The target was an RNA-guided endonuclease InsQ/TnpB family protein from Acetobacter pasteurianus.

Target sequence: MKIQKAHVVRLYPSLTQEEFLCQIGGATRFLWNLALEQRQTWGQRHGLNRFSQSKELTQLRSEVDWLKACPSQVLQQVLSDLERAFRNFFARRAGFPKFRKKSRGDSFRFPDGKSALYERLTRNGGRLKLPKLGWVRFRGWRSIPGVIRNVTVRCDAGQWY

Starting minibinder sequence: DMEKLFNKLEKEIKELIKEIFKNNKEDKKEISKIADKLIKKGRKIDDPDDRAEVFHRLKYLFRKGGKDPKFTAEDYKETLENIADNI

Predicted starting complex, target first:
Amino acid sequence: MKIQKAHVVRLYPSLTQEEFLCQIGGATRFLWNLALEQRQTWGQRHGLNRFSQSKELTQLRSEVDWLKACPSQVLQQVLSDLERAFRNFFARRAGFPKFRKKSRGDSFRFPDGKSALYERLTRNGGRLKLPKLGWVRFRGWRSIPGVIRNVTVRCDAGQWY
Amino acid sequence: DMEKLFNKLEKEIKELIKEIFKNNKEDKKEISKIADKLIKKGRKIDDPDDRAEVFHRLKYLFRKGGKDPKFTAEDYKETLENIADNI
């Protein structure tokens, strides 16, 4: 029997990797808030939906260097997450989506991890290869399954998980 | 660099306001005053991503609003105040 399980590990990025993780955190917060405002003000009034916002993201990335530097799949996941939040709101399963604040800790997801690479280096740690980040060290692992489907990265009190 | 980006966005926002309210000097003055206050507040935001969000929300508002004949000066004022409350 195969059981899907969330594995929480602590990341130990290099200084350069941490700077880029912070940059990704800021970019995803920016996109969430921008896209939420667009939905709130204009809704379906101007044909706004997940697909139209995805097309606008492509153009915005061409105009803004730090969005262009961010892994595109992470930014696209932000728009998918916002669409799900609205779907849950309209189904009365959740409240209206909230604007994100840096003080509450950034969190973002690498969704295309079907064959995400990782290596065990010690009994309780290893390294994980992430798009545009290279190999990121981690610890706090006892057993990771052979296939990682996605990776959620979170900043909590200056630590990365 | 980021300062050049923000100067460009501010100019674009002001040009949009000018065109939208070209036939109503009172509304132009009121909306410009509110937008200018918001731009000044936005420039003081420490985080560059949060700062960029303010400018892009303003640009999008005036670009889309200018194409919607039913979007009134009061709608702009209300939306600008909502943006100000969230930054």
């Amino acid at each position: 029997m195969k059981i899907q399980k969330a594995h929480v590990v602590r990341l130990y990025p290099s200084l350069t990797q941490e700077e880029f993780l912070c940059q990704i955190g800021g970019a995803t917060r920016f996109l969430w808030n921008l896209a939420l405002e667009q939905r709130q003000t204009w809704g379906q009034r101007h044909g706004l939906n997940r697909f139209s916002q995805s097309k606008e993201l492509t153009q915005l990335r061409s105009e803004v260097d730090w969005l262009k530097a961010c892994p595109s799949q992470v930014l696209q996941q932000v728009l998918s997450d916002l669409e799900r939040a609205f779907r849950n709101f309209f189904a009365r399963r959740a409240g209206f989506p909230k604007f994100r604040k840096k003080s509450r800790g950034d969190s973002f997801r690498f969704p295309d991890g079907k064959s995400a690479l990782y290596e065990r280096l010690t009994r309780n740690g290893g390294r994980l290869k992430l798009p545009k980040l290279g190999w990121v060290r981690f610890r706090g692992w006892r057993s990771i399954p052979g296939v990682i489907r996605n990776v959620t990265v979170r900043c909590d009190a200056g630590q990365w998980y | 660099d980021m300062e050049k980006l923000f100067n460009k966005l501010e100019k674009e926002i002001k040009e949009l306001i000018k065109e939208i309210f070209k036939n109503n000097k009172e509304d132009k003055k009121e909306i410009s005053k509110i937008a200018d206050k918001l731009i000044k507040k936005g420039r003081k935001i420490d985080d560059p991503d949060d700062r960029a969000e303010v400018f892009h929300r303003l640009k999008y508002l005036f670009r889309k609003g200018g194409k919607d004949p039913k979007f009134t000066a009061e709608d702009y004022k209300e939306t600008l105040e909502n943006i100000a409350d969230n930054i």

All structures and binding outcomes here were computed, so they are predictions rather than experimental findings.

Trial 1 made the binder edit A52->K, and predicted binding strength was lower than for the incumbent, at this point the starting design. A52, in helix 3, had rested against target F30 and W66. The lysine only grazed W66, the binder shifted, and binder D47 lost its salt bridge to target R29. A long, charged side chain probably suited this aromatic patch less well than a methyl group.

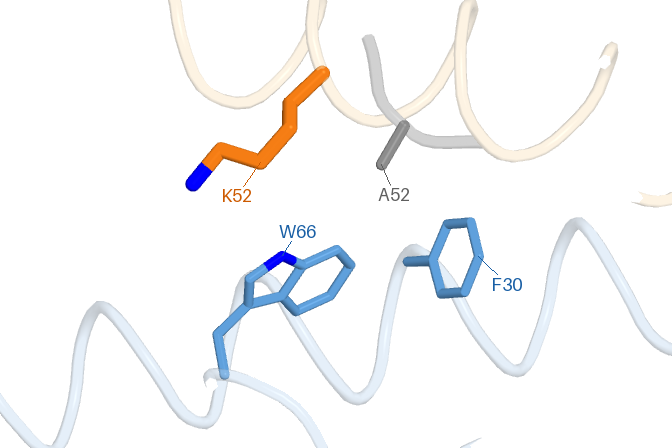
A52->K is shown beside target F30 and W66, with the old side chain gray, the new one orange and target residues blue. The close-ups each come from a single predicted structure, whose polar contacts are dashed; the text follows the consensus of the predictions, so the two can differ.

Trial 2 was R57->Y/L61->I, and the computed verdict on binding was strongly unfavorable. In helix 3, R57 had formed a salt bridge with target E37 and lain against target F99, while L61 only brushed target W42. The variant could not be placed reliably on the target. Losing the arginine seemed the likelier cause, although the two edits were not separated.

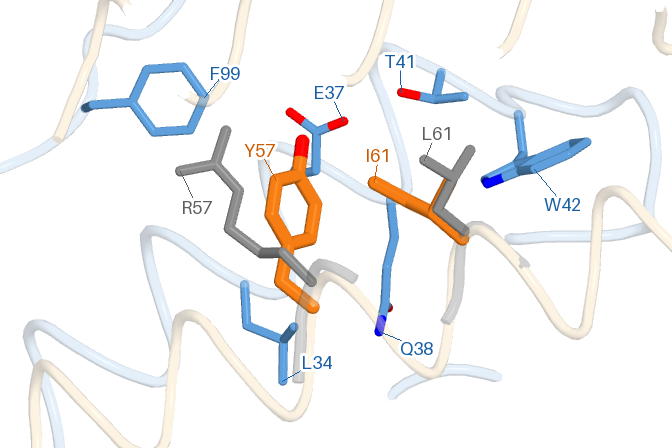
R57->Y/L61->I is overlaid on the incumbent's pose, near target E37, W42 and F99.

Introduced into the incumbent in trial 3, R57->A produced a large loss in predicted binding. No dependable binding arrangement emerged. Alanine could offer neither a charge for target E37 nor the reach to meet target F99, which suggested that the arginine was an anchor of the interface.

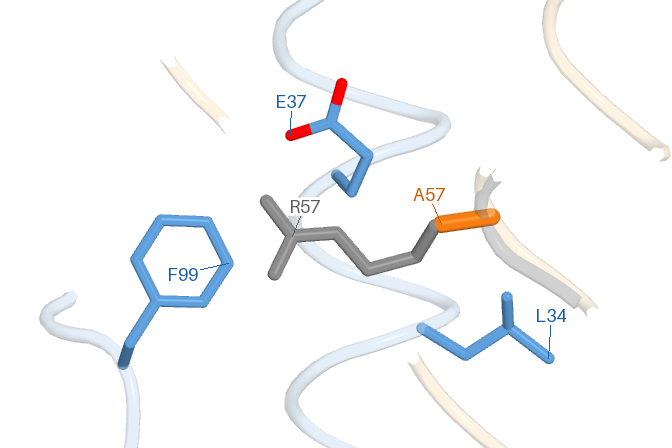
R57->A is overlaid on the incumbent's pose, near target L34, E37 and F99.

Trial 4 set I83->K/N86->W against the incumbent, and the two were predicted to bind about equally. In helix 4, K83 kept the isoleucine's contact with target E37 and added a salt bridge to it. W86 gave up the asparagine's contact with target F99 and found no lasting partner. These gains and losses, with others elsewhere, may have cancelled out. The edits were not kept.

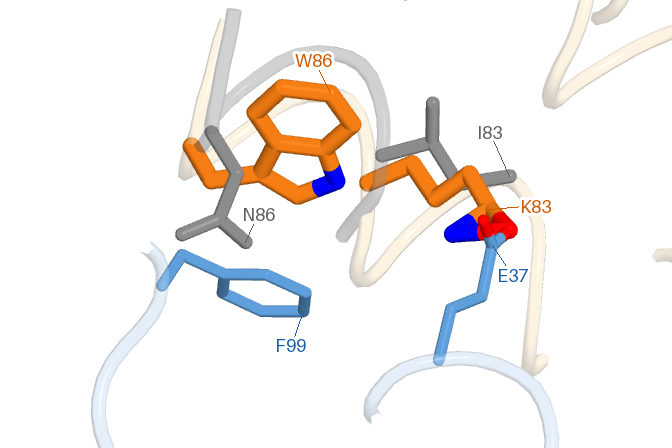
I83->K/N86->W is shown with target E37 and F99.

In trial 5, adding I34->E/T79->A to the binder was predicted to weaken binding. Position 34, in helix 2, had no stable target contact before or after. T79, in helix 4, had skimmed target E37 and T41, and the alanine skimmed only T41. Contacts elsewhere were rearranged, including loss of the salt bridge from binder D47 to target R29, but those at the edited sites did not explain the decline.

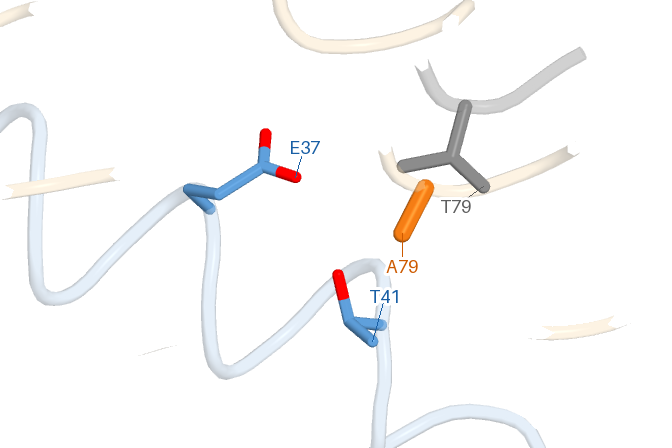
T79->A is shown with target E37 and T41.

Trial 6, D47->N/E53->F, could be summed up as much worse for predicted binding. D47, in the loop before helix 3, had formed salt bridges with target R29 and K102. E53, in the helix, had lain against target F30 and hydrogen-bonded to target N33. The variant had no trustworthy placement. Removing an acid beside basic target residues was a plausible cause, as was crowding by the phenylalanine.

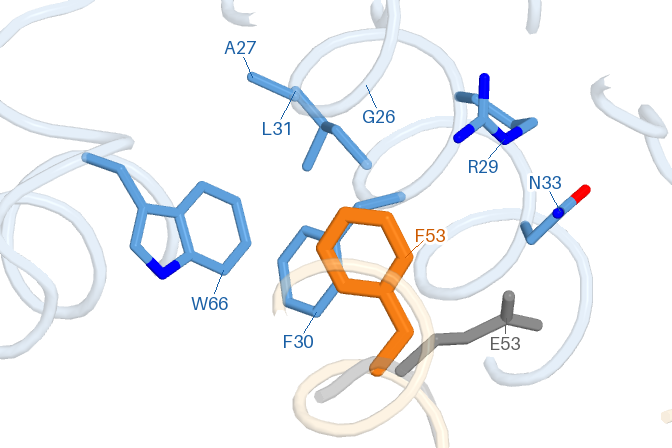
E53->F is overlaid on the incumbent's pose, near target R29, F30, N33 and W66.

In trial 7, modelled binding strength for G65->M/T79->R was lower than for the incumbent. G65, in helix 3, had been in marginal contact with target W42, and T79 with target E37 and T41. Both replacements were much larger and may have crowded these sites, but the variant's position was too uncertain to tell.

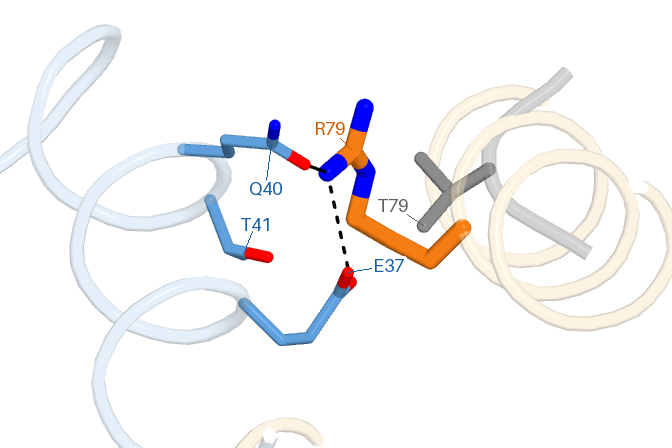
T79->R is shown with target E37, Q40 and T41.

For L61->E/F71->Y, trial 8, the predicted verdict was heavily unfavorable. L61 had lightly touched target W42, and F71, in the loop after helix 3, had nestled against target T41 and W42. No reliable complex was obtained. Both edits put polar groups near the target tryptophan, which may have preferred nonpolar neighbors, though neither could be blamed individually.

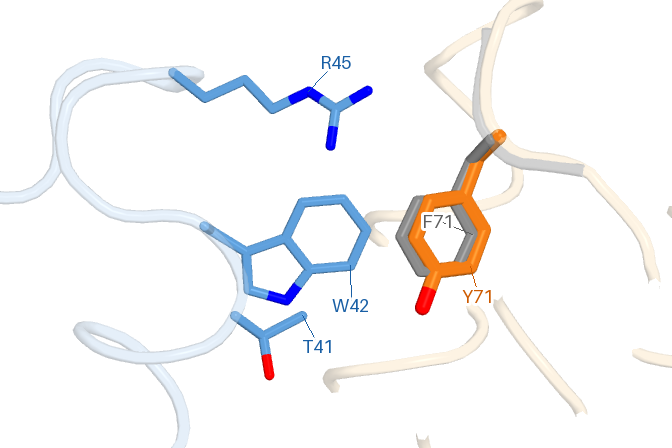
F71->Y is overlaid on the incumbent's pose, near target T41, W42 and R45.

Trial 9 introduced F71->I/N86->L, which produced a steep drop in computed binding. The incumbent had used F71 against target T41 and W42, and N86 against target F99, whereas the variant's contacts could not be established. Isoleucine kept position 71 nonpolar, so the ring's shape may have mattered, but the edit at 86 could also have contributed.

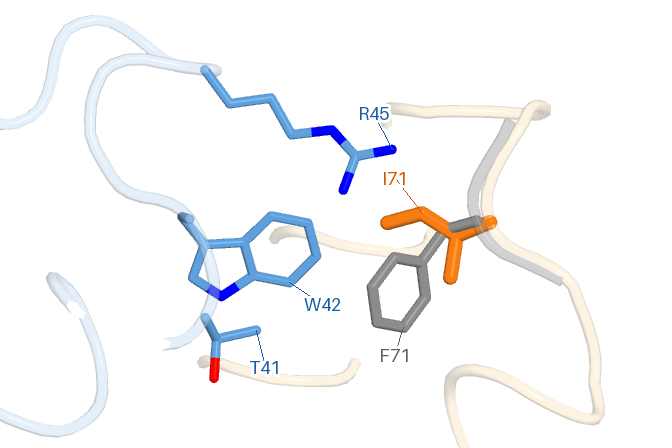
F71->I is overlaid on the incumbent's pose, near target T41, W42 and R45.

Trial 10 compared Y60->E/D68->E with the incumbent, and the variant was predicted to bind far more weakly. Y60, in helix 3, had leaned on target Q38 and W42. The loop residue D68 had formed a salt bridge with target R45 and touched target H46. The variant found no convincing placement. Exchanging a ring for an acid was the more drastic edit, although lengthening the acid at 68 might also have spoiled its geometry.

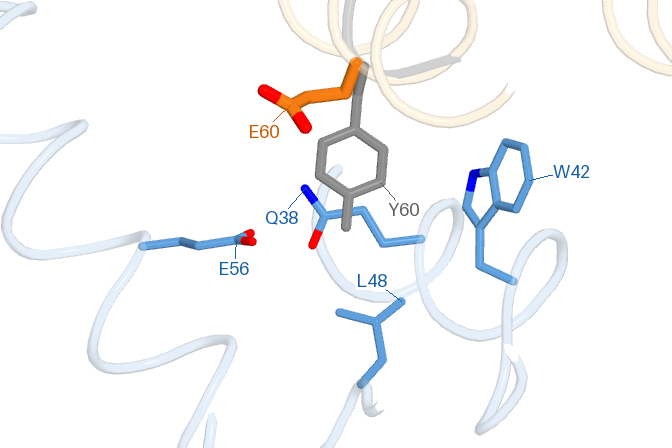
Y60->E is overlaid on the incumbent's pose, near target Q38, W42, L48 and E56.

Adding E53->R in trial 11 made essentially no difference to predicted binding. The binder shifted, and the arginine kept contact with target F30, reached target G26 and W66, and hydrogen-bonded to target Q23 instead of N33. It also sat close to the like charge of target R29, while binder D47 lost its salt bridge to that residue. These costs may have offset the new contacts, and the edit was not kept.

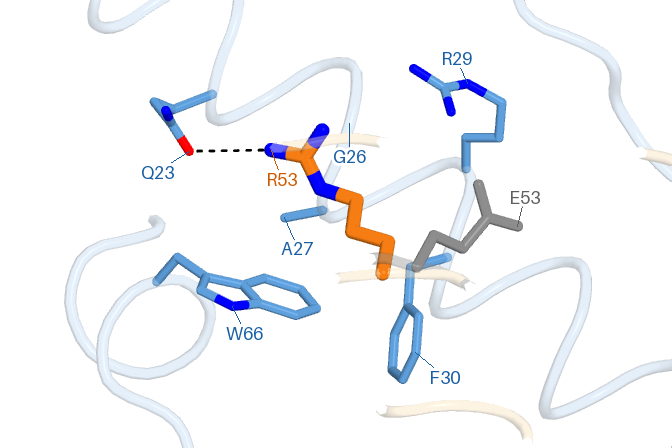
E53->R is shown near target Q23, R29, F30 and W66, with the old binder overlaid on the new pose.

Trial 12 was R57->N, and the prediction, in short, was far worse. The variant could not be positioned with any certainty. Asparagine was polar but short and neutral, so polarity alone apparently could not replace the arginine's salt bridge to target E37 and its contact with target F99.

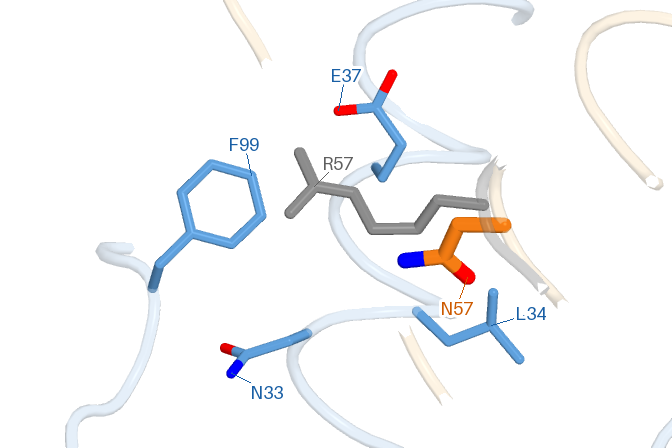
R57->N is overlaid on the incumbent's pose, near target N33, L34, E37 and F99.

In trial 13, expected binding strength for E53->M/R57->Y was far below the incumbent's. The edits removed the groups that had hydrogen-bonded to target N33 and paired with target E37, and no credible complex resulted. The methionine's effect was not isolated, but every variant lacking binder R57 had fared very poorly, which pointed to the arginine again.

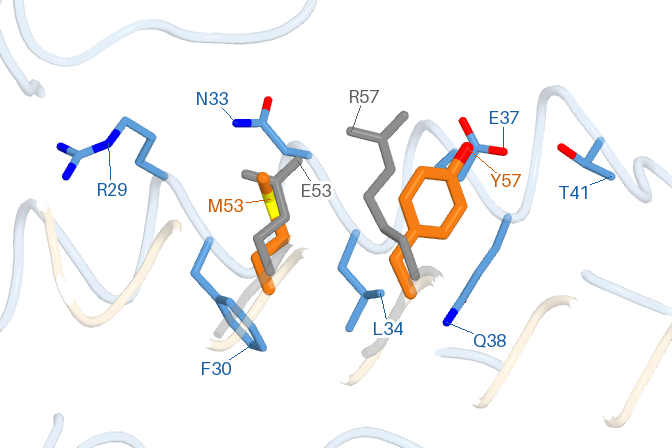
E53->M/R57->Y is overlaid on the incumbent's pose, near target F30, N33 and E37.

For K64->M/D75->E, trial 14, the predicted verdict was strongly favorable. K64, in helix 3, had contacted target W42, and the methionine lay against both W42 and target H46. D75, in helix 4, had lacked a stable target partner, whereas the longer glutamate formed a salt bridge with target R45. Binder L61 also settled against W42, and binder R63 paired with target E56. A nonpolar chain beside the rings and an acid with more reach could each have helped, but their shares were unknown. This variant became the incumbent.

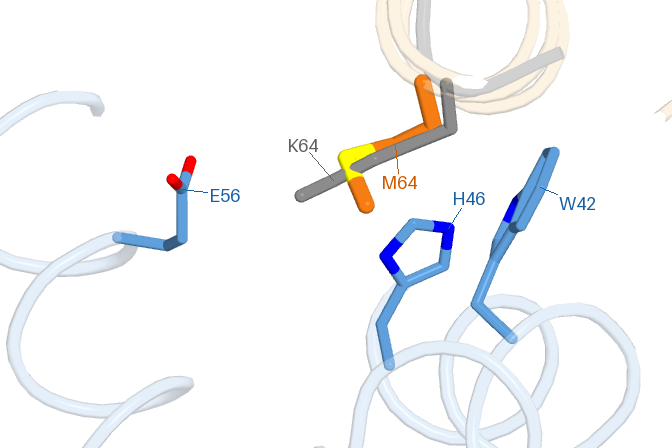
K64->M is shown with target W42, H46 and E56.

Introduced into the new incumbent in trial 15, H56->L produced a large loss in modelled binding. H56, in helix 3, had sat against target F30 and L34. Leucine kept F30 but exchanged L34 for target V64. Although binder Y60 and T79 gained contacts, binder D47, D49 and A52 lost theirs with target R29, G26 and F30, respectively. The flat histidine ring may have seated the helix in a way that branched leucine could not.

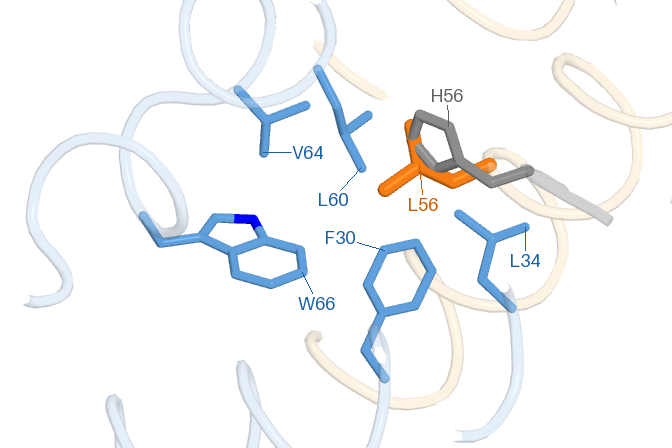
H56->L is shown with target F30, L34 and V64.

Trial 16 set E53->A against the incumbent, and predicted binding was about the same. Alanine still touched target F30 but could not hydrogen-bond to target N33. Meanwhile, binder D50 gained close contact with target R29, and binder T79 with target T41. As in trial 11, the bond to N33 seemed dispensable. The edit was not carried forward.

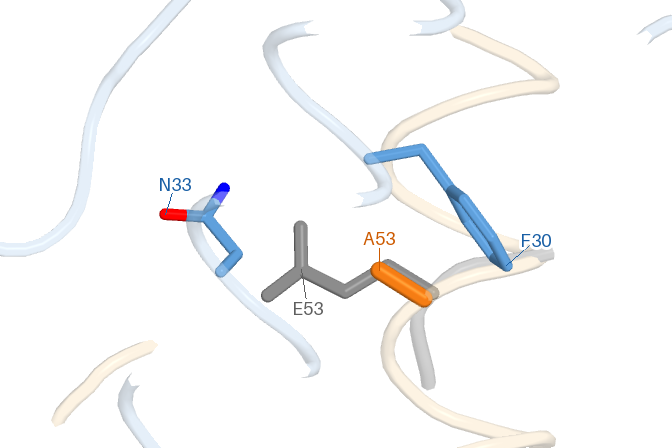
E53->A is shown with target F30 and N33.

In trial 17, adding D49->F to the binder was predicted to tighten binding. D49, early in helix 3, had rested on target G26. Phenylalanine kept that contact and extended to target Q23 and W66, although binder L61 lost its close contact with target W42. The ring probably covered the surface left open by the target glycine, and suited the nearby tryptophan, better than a short acid did. The edit was kept.

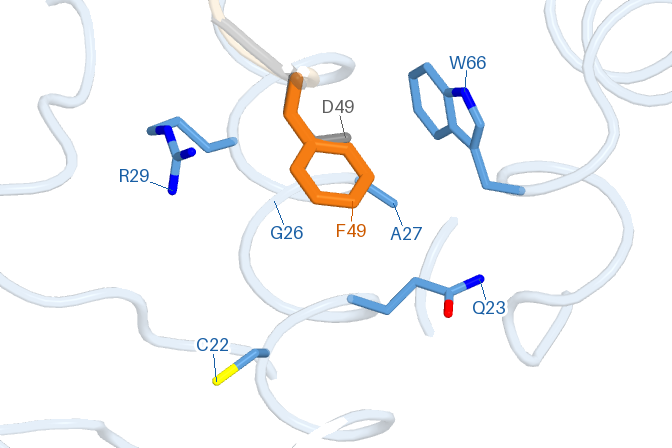
D49->F is shown with target Q23, G26 and W66.

The best design overall was the starting binder with D49->F/K64->M/D75->E. It was predicted to bind far better than the start, and its interface was modelled with confidence.

Final sequence: DMEKLFNKLEKEIKELIKEIFKNNKEDKKEISKIADKLIKKGRKIDDPFDRAEVFHRLKYLFRMGGKDPKFTAEEYKETLENIADNI

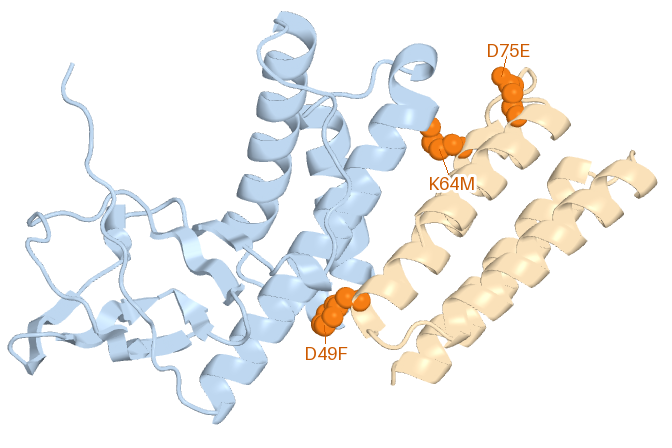
The whole final complex is shown with the target pale blue, the binder pale orange and the side chains that differ from the start as orange spheres.

Taken together, the predictions favored an interface carried by binder helix 3 and its flanking loops. The clearest needs were arginine at 57, for target E37 and F99, and histidine rather than leucine at 56, against target F30 and L34. Near target W66, they preferred an aromatic ring at 49 and alanine over lysine at 52. Position 53 was more tolerant, accepting alanine or arginine with no clear gain or loss.

Around target W42, R45 and H46, the predictions favored nonpolar methionine at 64 together with the longer acid at 75. Binder Y60 and F71 seemed worth keeping as aromatic neighbors of W42, although they were only edited alongside other positions. Complementary charges completed the final model, with binder D47 and D50 meeting target R29, D47 also meeting target K102, binder D68 meeting target R45, and binder K59 and R63 meeting target E63 and E56, respectively.

Above all, the predictions argued against giving up binder R57 or putting leucine at 56. Less certainly, because the evidence came from paired edits, they argued against acids at 60 or 61, bulky residues at 65 and 79, and removing the charge at 47.